Design review: an antibody Fv against a Thorarchaeota AsnC/Lrp protein

Target, an AsnC/Lrp transcription regulator ligand-binding domain protein from a Thorarchaeota archaeon: MTVTAYILLNVEMSAQPAVLEALKKMEPIREVHIIFGAFDIIVKAEFEDNVHLGSFIVDELKSLEGVLEAQTNVCAADL

Starting Fv: VH: QVQLVQSGAEVRKPGASTKVSCKASGYDLTSFNIHWVRQAPGQGLEWMGIILTKKGTATYAQKLQGRVTMTRDTSTSTVYMELSSLRSEDTAVYYCARIDTSNKPARNALAYWGQGTLVTVSS VL: QSVLTQPSSVSGTPGQRVTISCSGSSSNIGGNDVNWYQQLPGTAPKLLIYGDSYRASGVPDRFSGSKSGTSASLAISGLQSEDEADYYCAAYDSSLGEDVFGGGTKLTVL

Backbone model:
Amino acid sequence: MTVTAYILLNVEMSAQPAVLEALKKMEPIREVHIIFGAFDIIVKAEFEDNVHLGSFIVDELKSLEGVLEAQTNVCAADL
Amino acid sequence: QVQLVQSGAEVRKPGASTKVSCKASGYDLTSFNIHWVRQAPGQGLEWMGIILTKKGTATYAQKLQGRVTMTRDTSTSTVYMELSSLRSEDTAVYYCARIDTSNKPARNALAYWGQGTLVTVSS
Amino acid sequence: QSVLTQPSSVSGTPGQRVTISCSGSSSNIGGNDVNWYQQLPGTAPKLLIYGDSYRASGVPDRFSGSKSGTSASLAISGLQSEDEADYYCAAYDSSLGEDVFGGGTKLTVL
């Protein structure tokens, strides 16, 4: 795993339980947290490369029912 | 343009079931989830649950868990709410509703409402 | 009772400013958007305010919403007779996993 991303989600809040359940089943996802502020959920995910990250965002994450917005933040350096 | 049109008023006996329909028009049903909210006579609003219209999965209020089922039929652009084991306290107007995403912060702000369906449970 | 607390009634005279309070907790108002609905007799609720303070389309600017901590407020300035209605606050509650409403406030215009 060479690419780490933190993904911020806005959701239709009453759909949040279903979104959280779906996120937990997704292989690339390492952490899921409910957060306060401009976004509702933060996700830590790990990928083989940027192509796999891009495919996941388009094919899996943005297709979840109840996800209104997703902002992806790719980690630049090891922490 | 966006309209949610509900089925007509119903009278049911205690212990029966009721199934209220909500037909969506002016948009693709699967593009927006549908909430159900009820209001007993002279009382406030009570959220019942949400159906995720693309896949047909639902989340229900804990108070109603086990008695409520929400479904949809994409071919008729219709969602349904079924409440079983009816009691007199289930007498209410039942509304379907959805958010509007044309404004930025539209997370659970219900902008479109059906006209309401009165369900009377008469013992 | 309701998770969000509102006064059962508020009254005012035409031209006055009235406020309707909505008290909640950190799991609802404190962490999530507050929406306000107006309900005229015999009609479905109408969205009035969303996202704490944004007016819905077609809502006059004499309606305003605000939030501080775990409390929210709807203010109506220049009160008019057609403002006589029931008003509900609403928010998502993250501990319940549900939308919650206030008990409603009947506004009477004297």

Binder residues carry H: for the heavy chain or L: for the light chain, and target residues have no prefix. Numbering is sequential along each chain and follows no antibody scheme. All structures and binding effects here are computed, and none has been measured.

The starting site centres on target E12 and the helix beginning at M13. H:N33 and H:H35 in CDR-H1 hydrogen-bond to E12, while L:Y92 and L:D99 in CDR-L3 meet M13 and S14. CDR-H2 lies against A15 and the loop residue E65, and CDR-H3 reaches N10, D40 and L68. Each trial edits the template, meaning the best design so far, and is compared with it.

Trial 1. A quick pass on L:D99M predicts weaker binding. The CDR-L3 aspartate hydrogen-bonds to S14, and with methionine the complex has no reliable pose. A largely nonpolar side chain is a poor partner for a serine hydroxyl, which may explain the loss. The template stays.

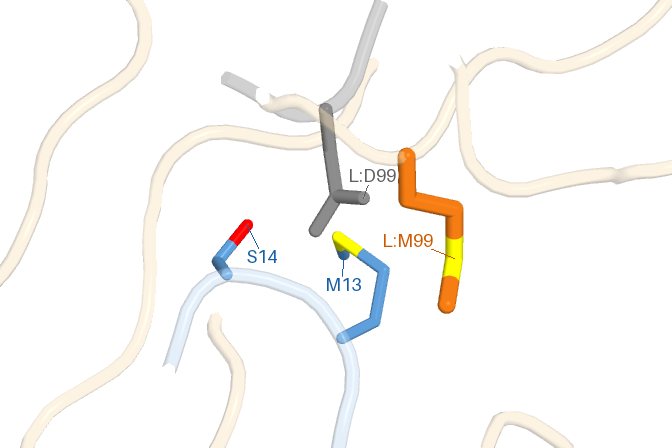
L:D99M beside target M13 and S14, with the old side chain in gray, the new one in orange and target residues in blue. The close-ups each come from a single predicted structure, whose polar contacts are dashed; the text goes by what most predictions agree on, which may be fewer bonds.

Trial 2. Where H:N33W is made, predicted affinity slips. The asparagine hydrogen-bonds to E12, whereas the tryptophan variant cannot be placed with confidence. The edit both removes that amide and adds a large ring close to the target, so crowding is a plausible cause. It is dropped.

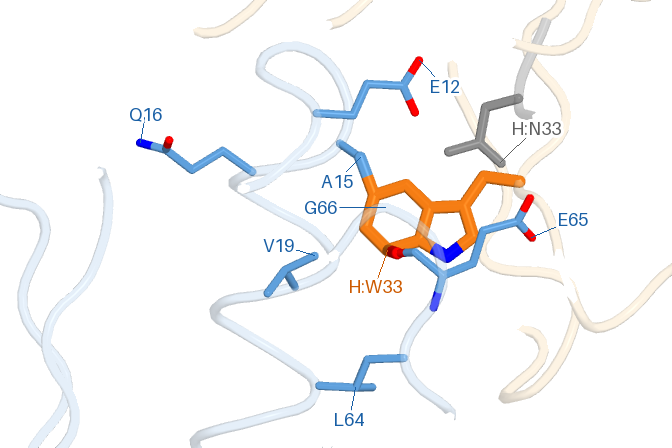
H:N33W with target E12, A15, V19, E65 and nearby residues.

Trial 3. In the model, H:H35R/H:T57Y/L:Y92H appears to compromise binding. In the template, H:H35 bonds to E12, L:Y92 rests on M13 and S14, and H:T57 in CDR-H2 has no lasting contact. The variant has no dependable pose. Two existing contacts are altered at once, so no single edit can be blamed, and none is kept.

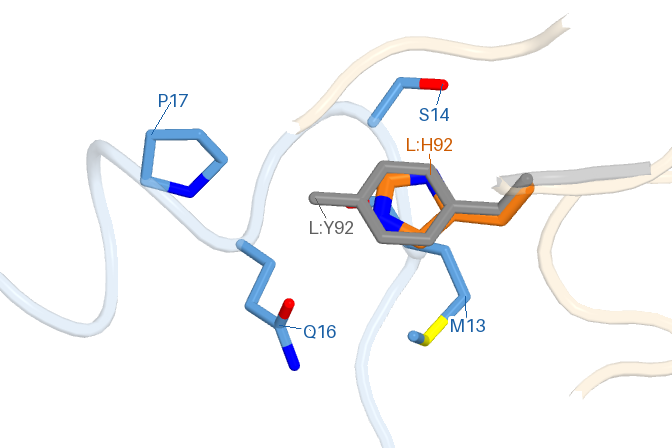
L:Y92H laid onto the earlier design's pose, with target M13, S14, Q16 and P17.

Trial 4. H:N33T/H:L52Y/H:T59P seems to hurt predicted binding. The edits replace an E12 partner, the CDR-H2 leucine lying against A15 and E65, and a threonine that only grazes S14 and P17. No clear binding mode emerges. Tyrosine could be too bulky, or proline could distort the backbone, but these effects are not separated. The template is unchanged.

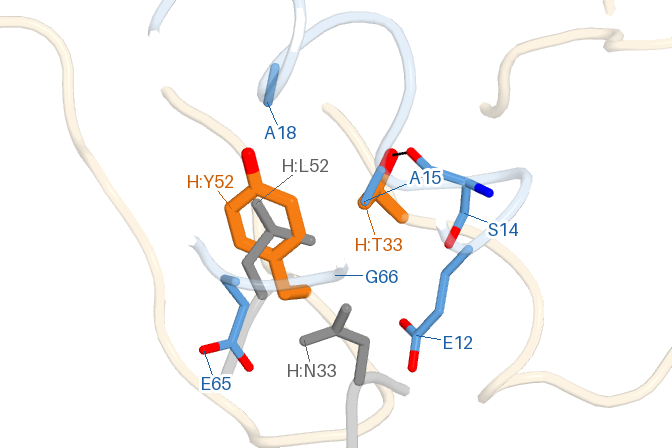
H:L52Y and H:N33T with target E12, S14, A15, A18, E65 and G66.

Trial 5. With H:N33P/H:I99R/H:N108D, modelled affinity climbs. H:P33 gives up the hydrogen bond to E12 and packs against E65. In CDR-H3, H:I99 lay against E12 and L68, and the arginine now forms a salt bridge with E12. H:N108 had no stable contact, but the aspartate touches M13 and hydrogen-bonds to the backbone of M13 and S14. A carboxylate suits this spot, since the first turn of a helix exposes unpaired backbone NH groups.

Nearby, H:L52 shifts from A15 to A18 and V19, H:I50 moves from E12 to A15, and framework H:W47 leaves S14. The gain belongs to the three edits together, and all enter the template.

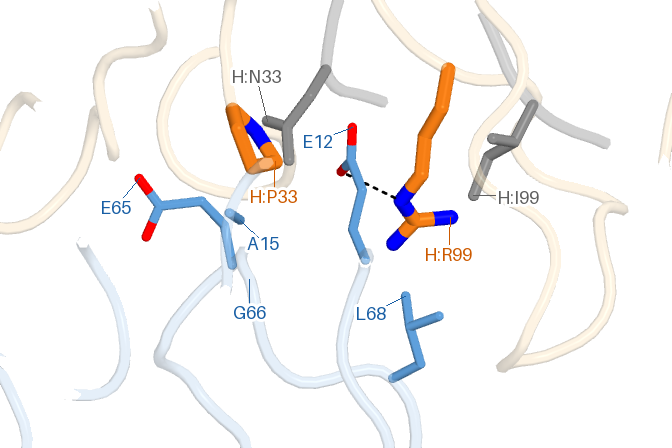
H:N33P and H:I99R with target E12, A15, E65, G66 and L68.

Trial 6. H:T57Y appears to boost computed binding. In this template the threonine reaches A18 and E21, and tyrosine instead lies on A22, further along the helix. Alanine leaves room for a larger nonpolar partner, which may outweigh the loss of hydrogen bonds from H:K54 to S63 and from H:D108 to the S14 backbone. The edit is carried forward. It was also part of trial 3, so a group that loses can contain an edit that helps in another setting.

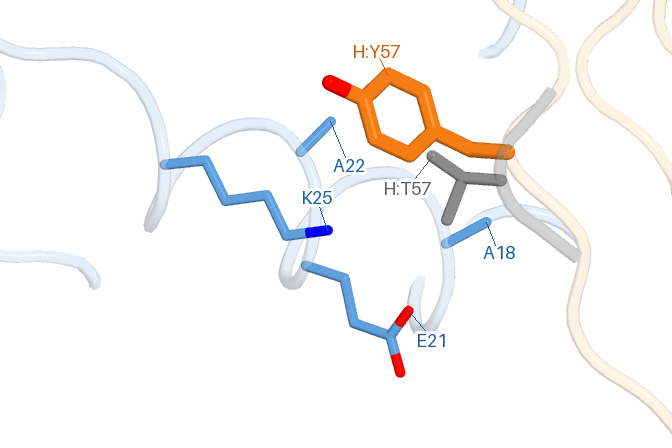
H:T57Y with target A18, E21, A22 and K25.

Trial 7. H:S31R/H:T59V/L:Y92A seems to hurt predicted binding badly. H:S31 in CDR-H1 only brushes E65, but H:T59 now sits against P17 and A18, and L:Y92 covers M13 and S14. The variant has no credible pose. Removing the tyrosine ring is a likely contributor, though the other two edits cannot be cleared. All are discarded.

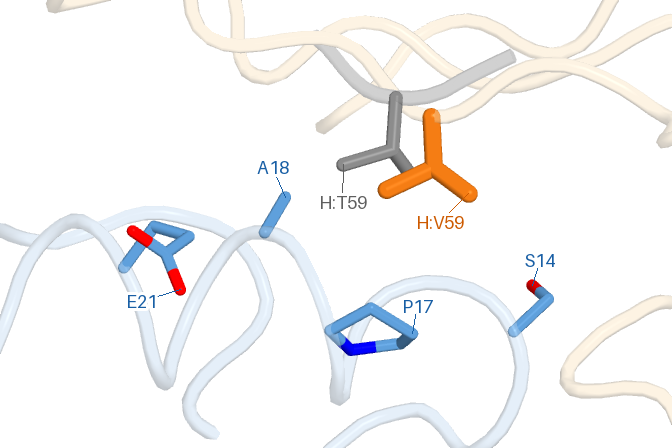
H:T59V with target S14, P17, A18 and E21.

Trial 8. Where H:F32L/H:S102A/L:D99N is made, predicted affinity falls. H:32 skims E65 with either side chain, H:102 stays off the target, and L:N99 keeps the hydrogen bond to S14. H:W47 and H:L52 gain packing on S14 and E65 respectively, and H:T59 swaps packing on A18 for a bond to its backbone. These contacts do not explain the decline. The template stays.

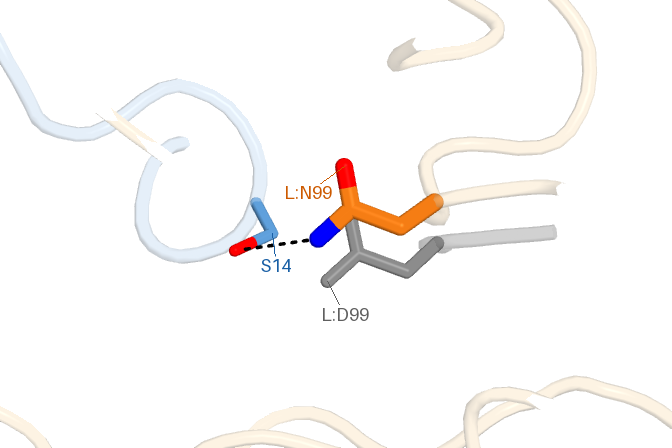
L:D99N with target S14.

Trial 9. In the model, H:T53P appears to improve binding. The CDR-H2 threonine hydrogen-bonds to E65 through both backbone and side chain, while proline simply packs against it. H:L52 also gains contact with E65 and H:Y57 extends over E21 and K25, although H:K54 loses its packing on S63. Proline may hold the loop in a shape that fits well enough to repay the lost bonds. It joins the template.

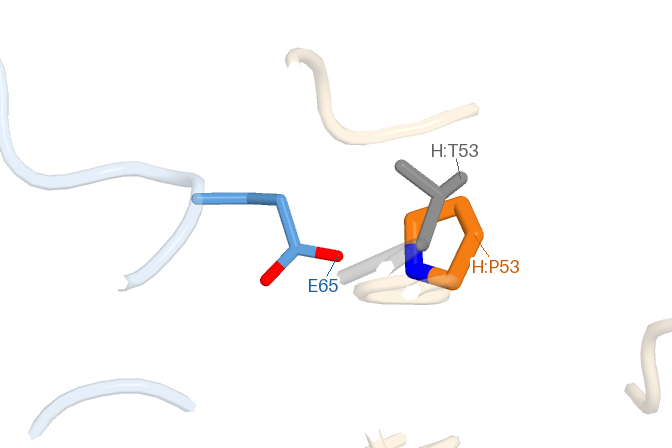
H:T53P with target E65.

Trial 10. H:H35L on its own seems to do heavy damage to predicted binding. The histidine hydrogen-bonds to E12, and with leucine no convincing pose remains. Leucine probably leaves the carboxylate short of a polar partner inside the interface, even with H:R99 nearby. The histidine is retained.

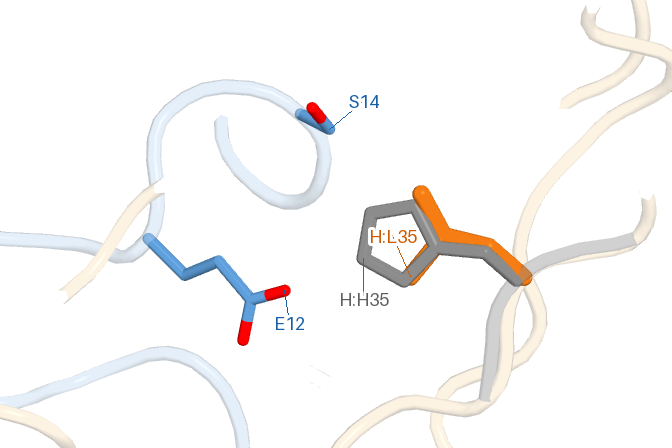
H:H35L laid onto the earlier design's pose, with target E12 and S14.

Trial 11. With H:K55S/H:K104H/H:R107I, modelled affinity drops sharply. In the template, H:K55 pairs with E60 and H:K104 has only glancing contact with N10 and A38. H:R107 forms a salt bridge with D40, bonds to the V11 backbone and lies against M13 and L68. The variant's placement is uncertain. Isoleucine can make neither of the arginine's polar contacts, so H:R107I is the leading suspect, though it is not tested alone. None of the edits is kept.

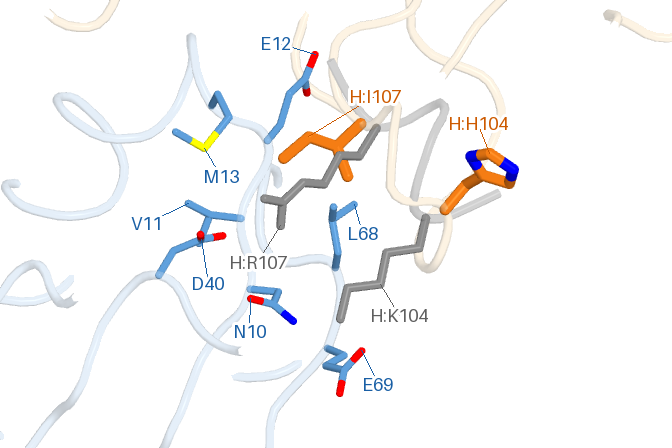
H:R107I and H:K104H with target N10, V11, M13, D40, L68 and nearby residues.

Trial 12. H:T59S/H:R99K/L:Y92R appears to compromise computed binding severely. The edits trim the side chain on P17 and A18, shorten the basic partner of E12, and replace the ring on M13 and S14 with a charged chain. The model finds no reliable pose. Arginine may be a poor cover for methionine, but the three effects are confounded. The template is unchanged.

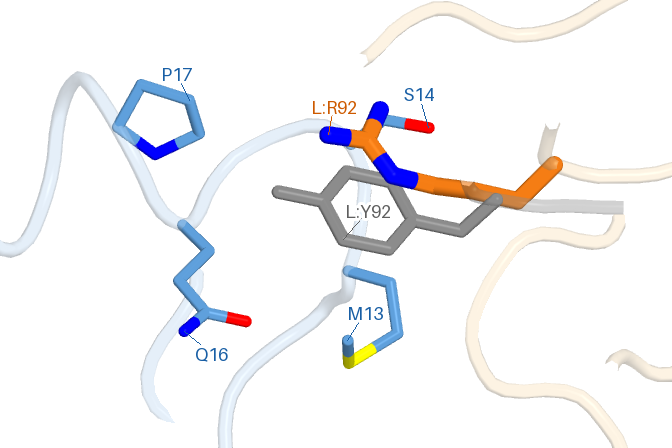
L:Y92R with target M13, S14, Q16 and P17.

Trial 13. A quick pass on L:Y92W predicts essentially unchanged binding. Tryptophan keeps the packing on M13 and S14 and also reaches P17. This suggests that either large aromatic serves here and that the added surface brings little. Tyrosine stays in the template.

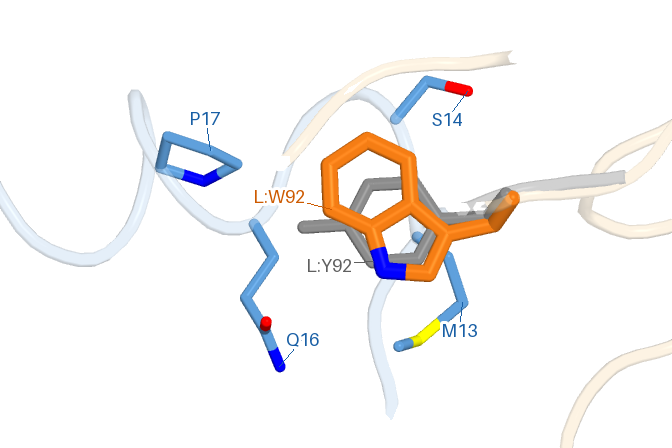
L:Y92W with target M13, S14, Q16 and P17.

Trial 14. Where H:P53T/H:R99I/H:D108N restores three starting residues, predicted affinity falls steeply. H:T53 regains its hydrogen bonds to E65, but H:Y57 loses E21. H:I99 still touches E12, without the salt bridge or the L68 contact. H:N108 loses the bond to the M13 backbone and only brushes M13 and S14. Trial 9 already favors the proline, and the neutral amide may cap the helix less well than aspartate, but each edit's share is unknown. The reversions are rejected.

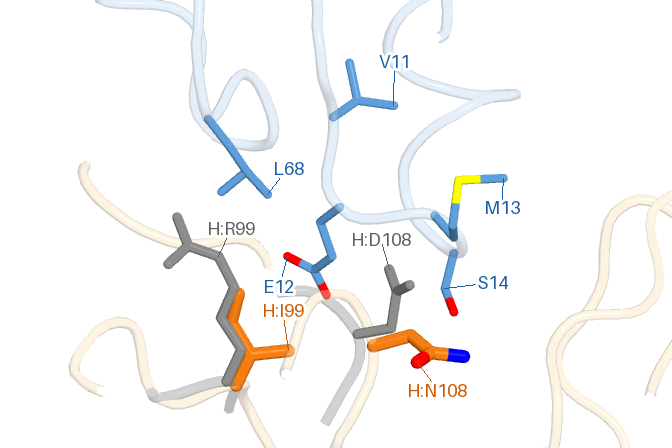
H:D108N and H:R99I with target V11, E12, M13, S14 and L68.

Trial 15. In the model, H:K55V/H:Y57I/H:P105E appears to boost binding. H:V55 trades the lysine's salt bridge with E60 for packing on L64. H:I57 keeps the tyrosine's contacts with E21, A22 and K25 and adds A18. H:105 in CDR-H3 has no persistent contact before or after, while H:K54 gains a hydrogen bond to the D59 backbone. Compact branched side chains may fit this partly nonpolar surface more closely, although no edit is isolated. All three enter the template.

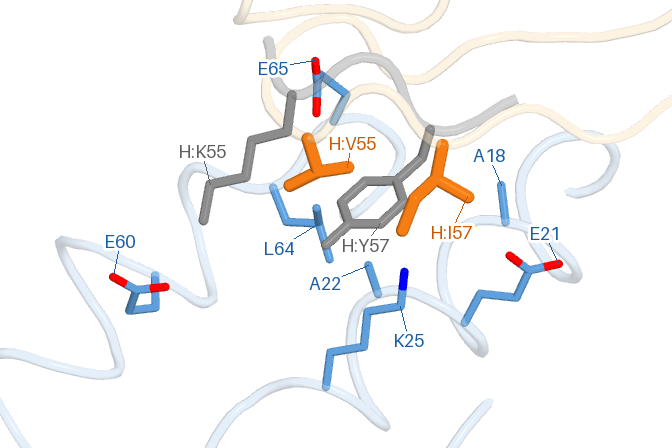
H:Y57I and H:K55V with target A18, E21, A22, K25, E60, L64 and E65.

Trial 16. H:K104I seems neutral for predicted binding. The lysine only grazes E69, whereas isoleucine packs against L68, and the bond from H:K54 to the D59 backbone disappears. The gain and loss may cancel, or both may be minor. The template keeps lysine.

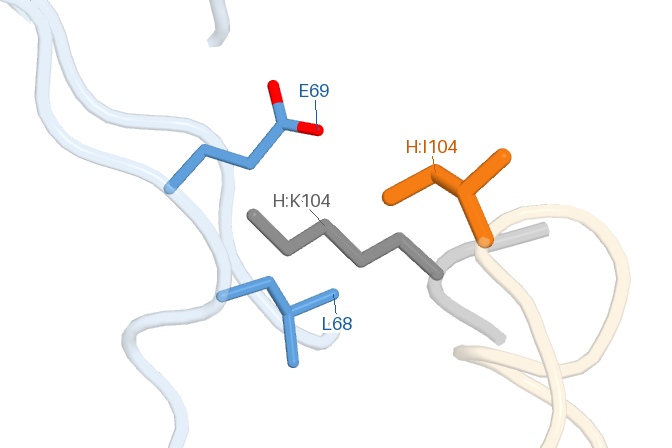
H:K104I with target L68 and E69.

Trial 17. Where H:R99I is made alone, predicted affinity is about preserved. Isoleucine stays against E12 but gives up the salt bridge and the L68 contact. That salt bridge therefore looks dispensable in this template. By inference, the other edits probably account for more of the changes in trials 5 and 14, though those used different templates. Arginine stays.

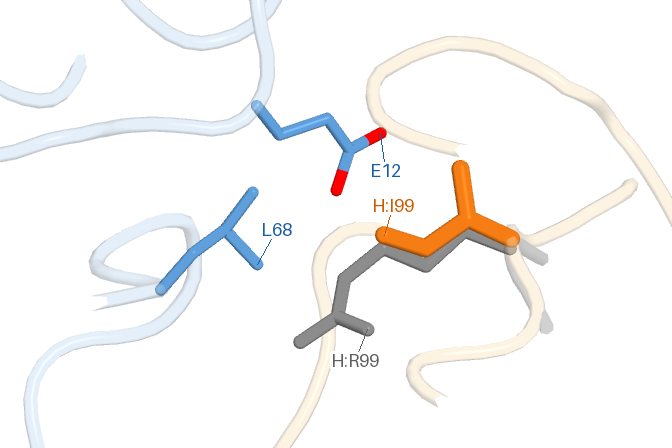
H:R99I with target E12 and L68.

The best design is the template from trial 15, which has a confident modelled interface and is predicted to bind far better than the start. It carries H:N33P/H:T53P/H:K55V/H:T57I/H:I99R/H:P105E/H:N108D, with the light chain unchanged.

Final design: VH: QVQLVQSGAEVRKPGASTKVSCKASGYDLTSFPIHWVRQAPGQGLEWMGIILPKVGIATYAQKLQGRVTMTRDTSTSTVYMELSSLRSEDTAVYYCARRDTSNKEARDALAYWGQGTLVTVSS VL: QSVLTQPSSVSGTPGQRVTISCSGSSSNIGGNDVNWYQQLPGTAPKLLIYGDSYRASGVPDRFSGSKSGTSASLAISGLQSEDEADYYCAAYDSSLGEDVFGGGTKLTVL

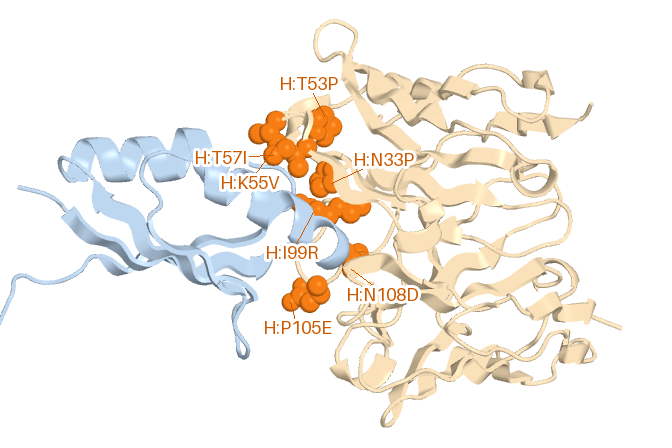
The whole final complex, with the target in pale blue, the binder in pale orange and side chains that differ from the start as orange spheres.

For this target, the predictions favor a polar core around E12 and the start of the M13 helix. Histidine at H:35 has the clearest support as the partner of E12, while H:99 accepts arginine or isoleucine. They also favor keeping aspartate at H:108 for the M13 and S14 backbone, despite its closeness to the like-charged E12, and arginine at H:107 for D40 and V11. Support for those two comes from contacts and grouped edits only. M13 and S14 suit a large aromatic at L:92, either tyrosine or tryptophan.

Around that core, the predictions favor close nonpolar packing. Prolines at H:33 and H:53 sit against E65, leucine at H:52 covers A18 and V19, valine at H:55 meets L64, and isoleucine at H:57 spans the helix face from A18 to K25. They argue against tryptophan at H:33, leucine at H:35 and methionine in place of the aspartate at L:99, and less directly against small or basic residues at L:92. Extra contact alone, as at L:92 or H:104, brings no predicted gain.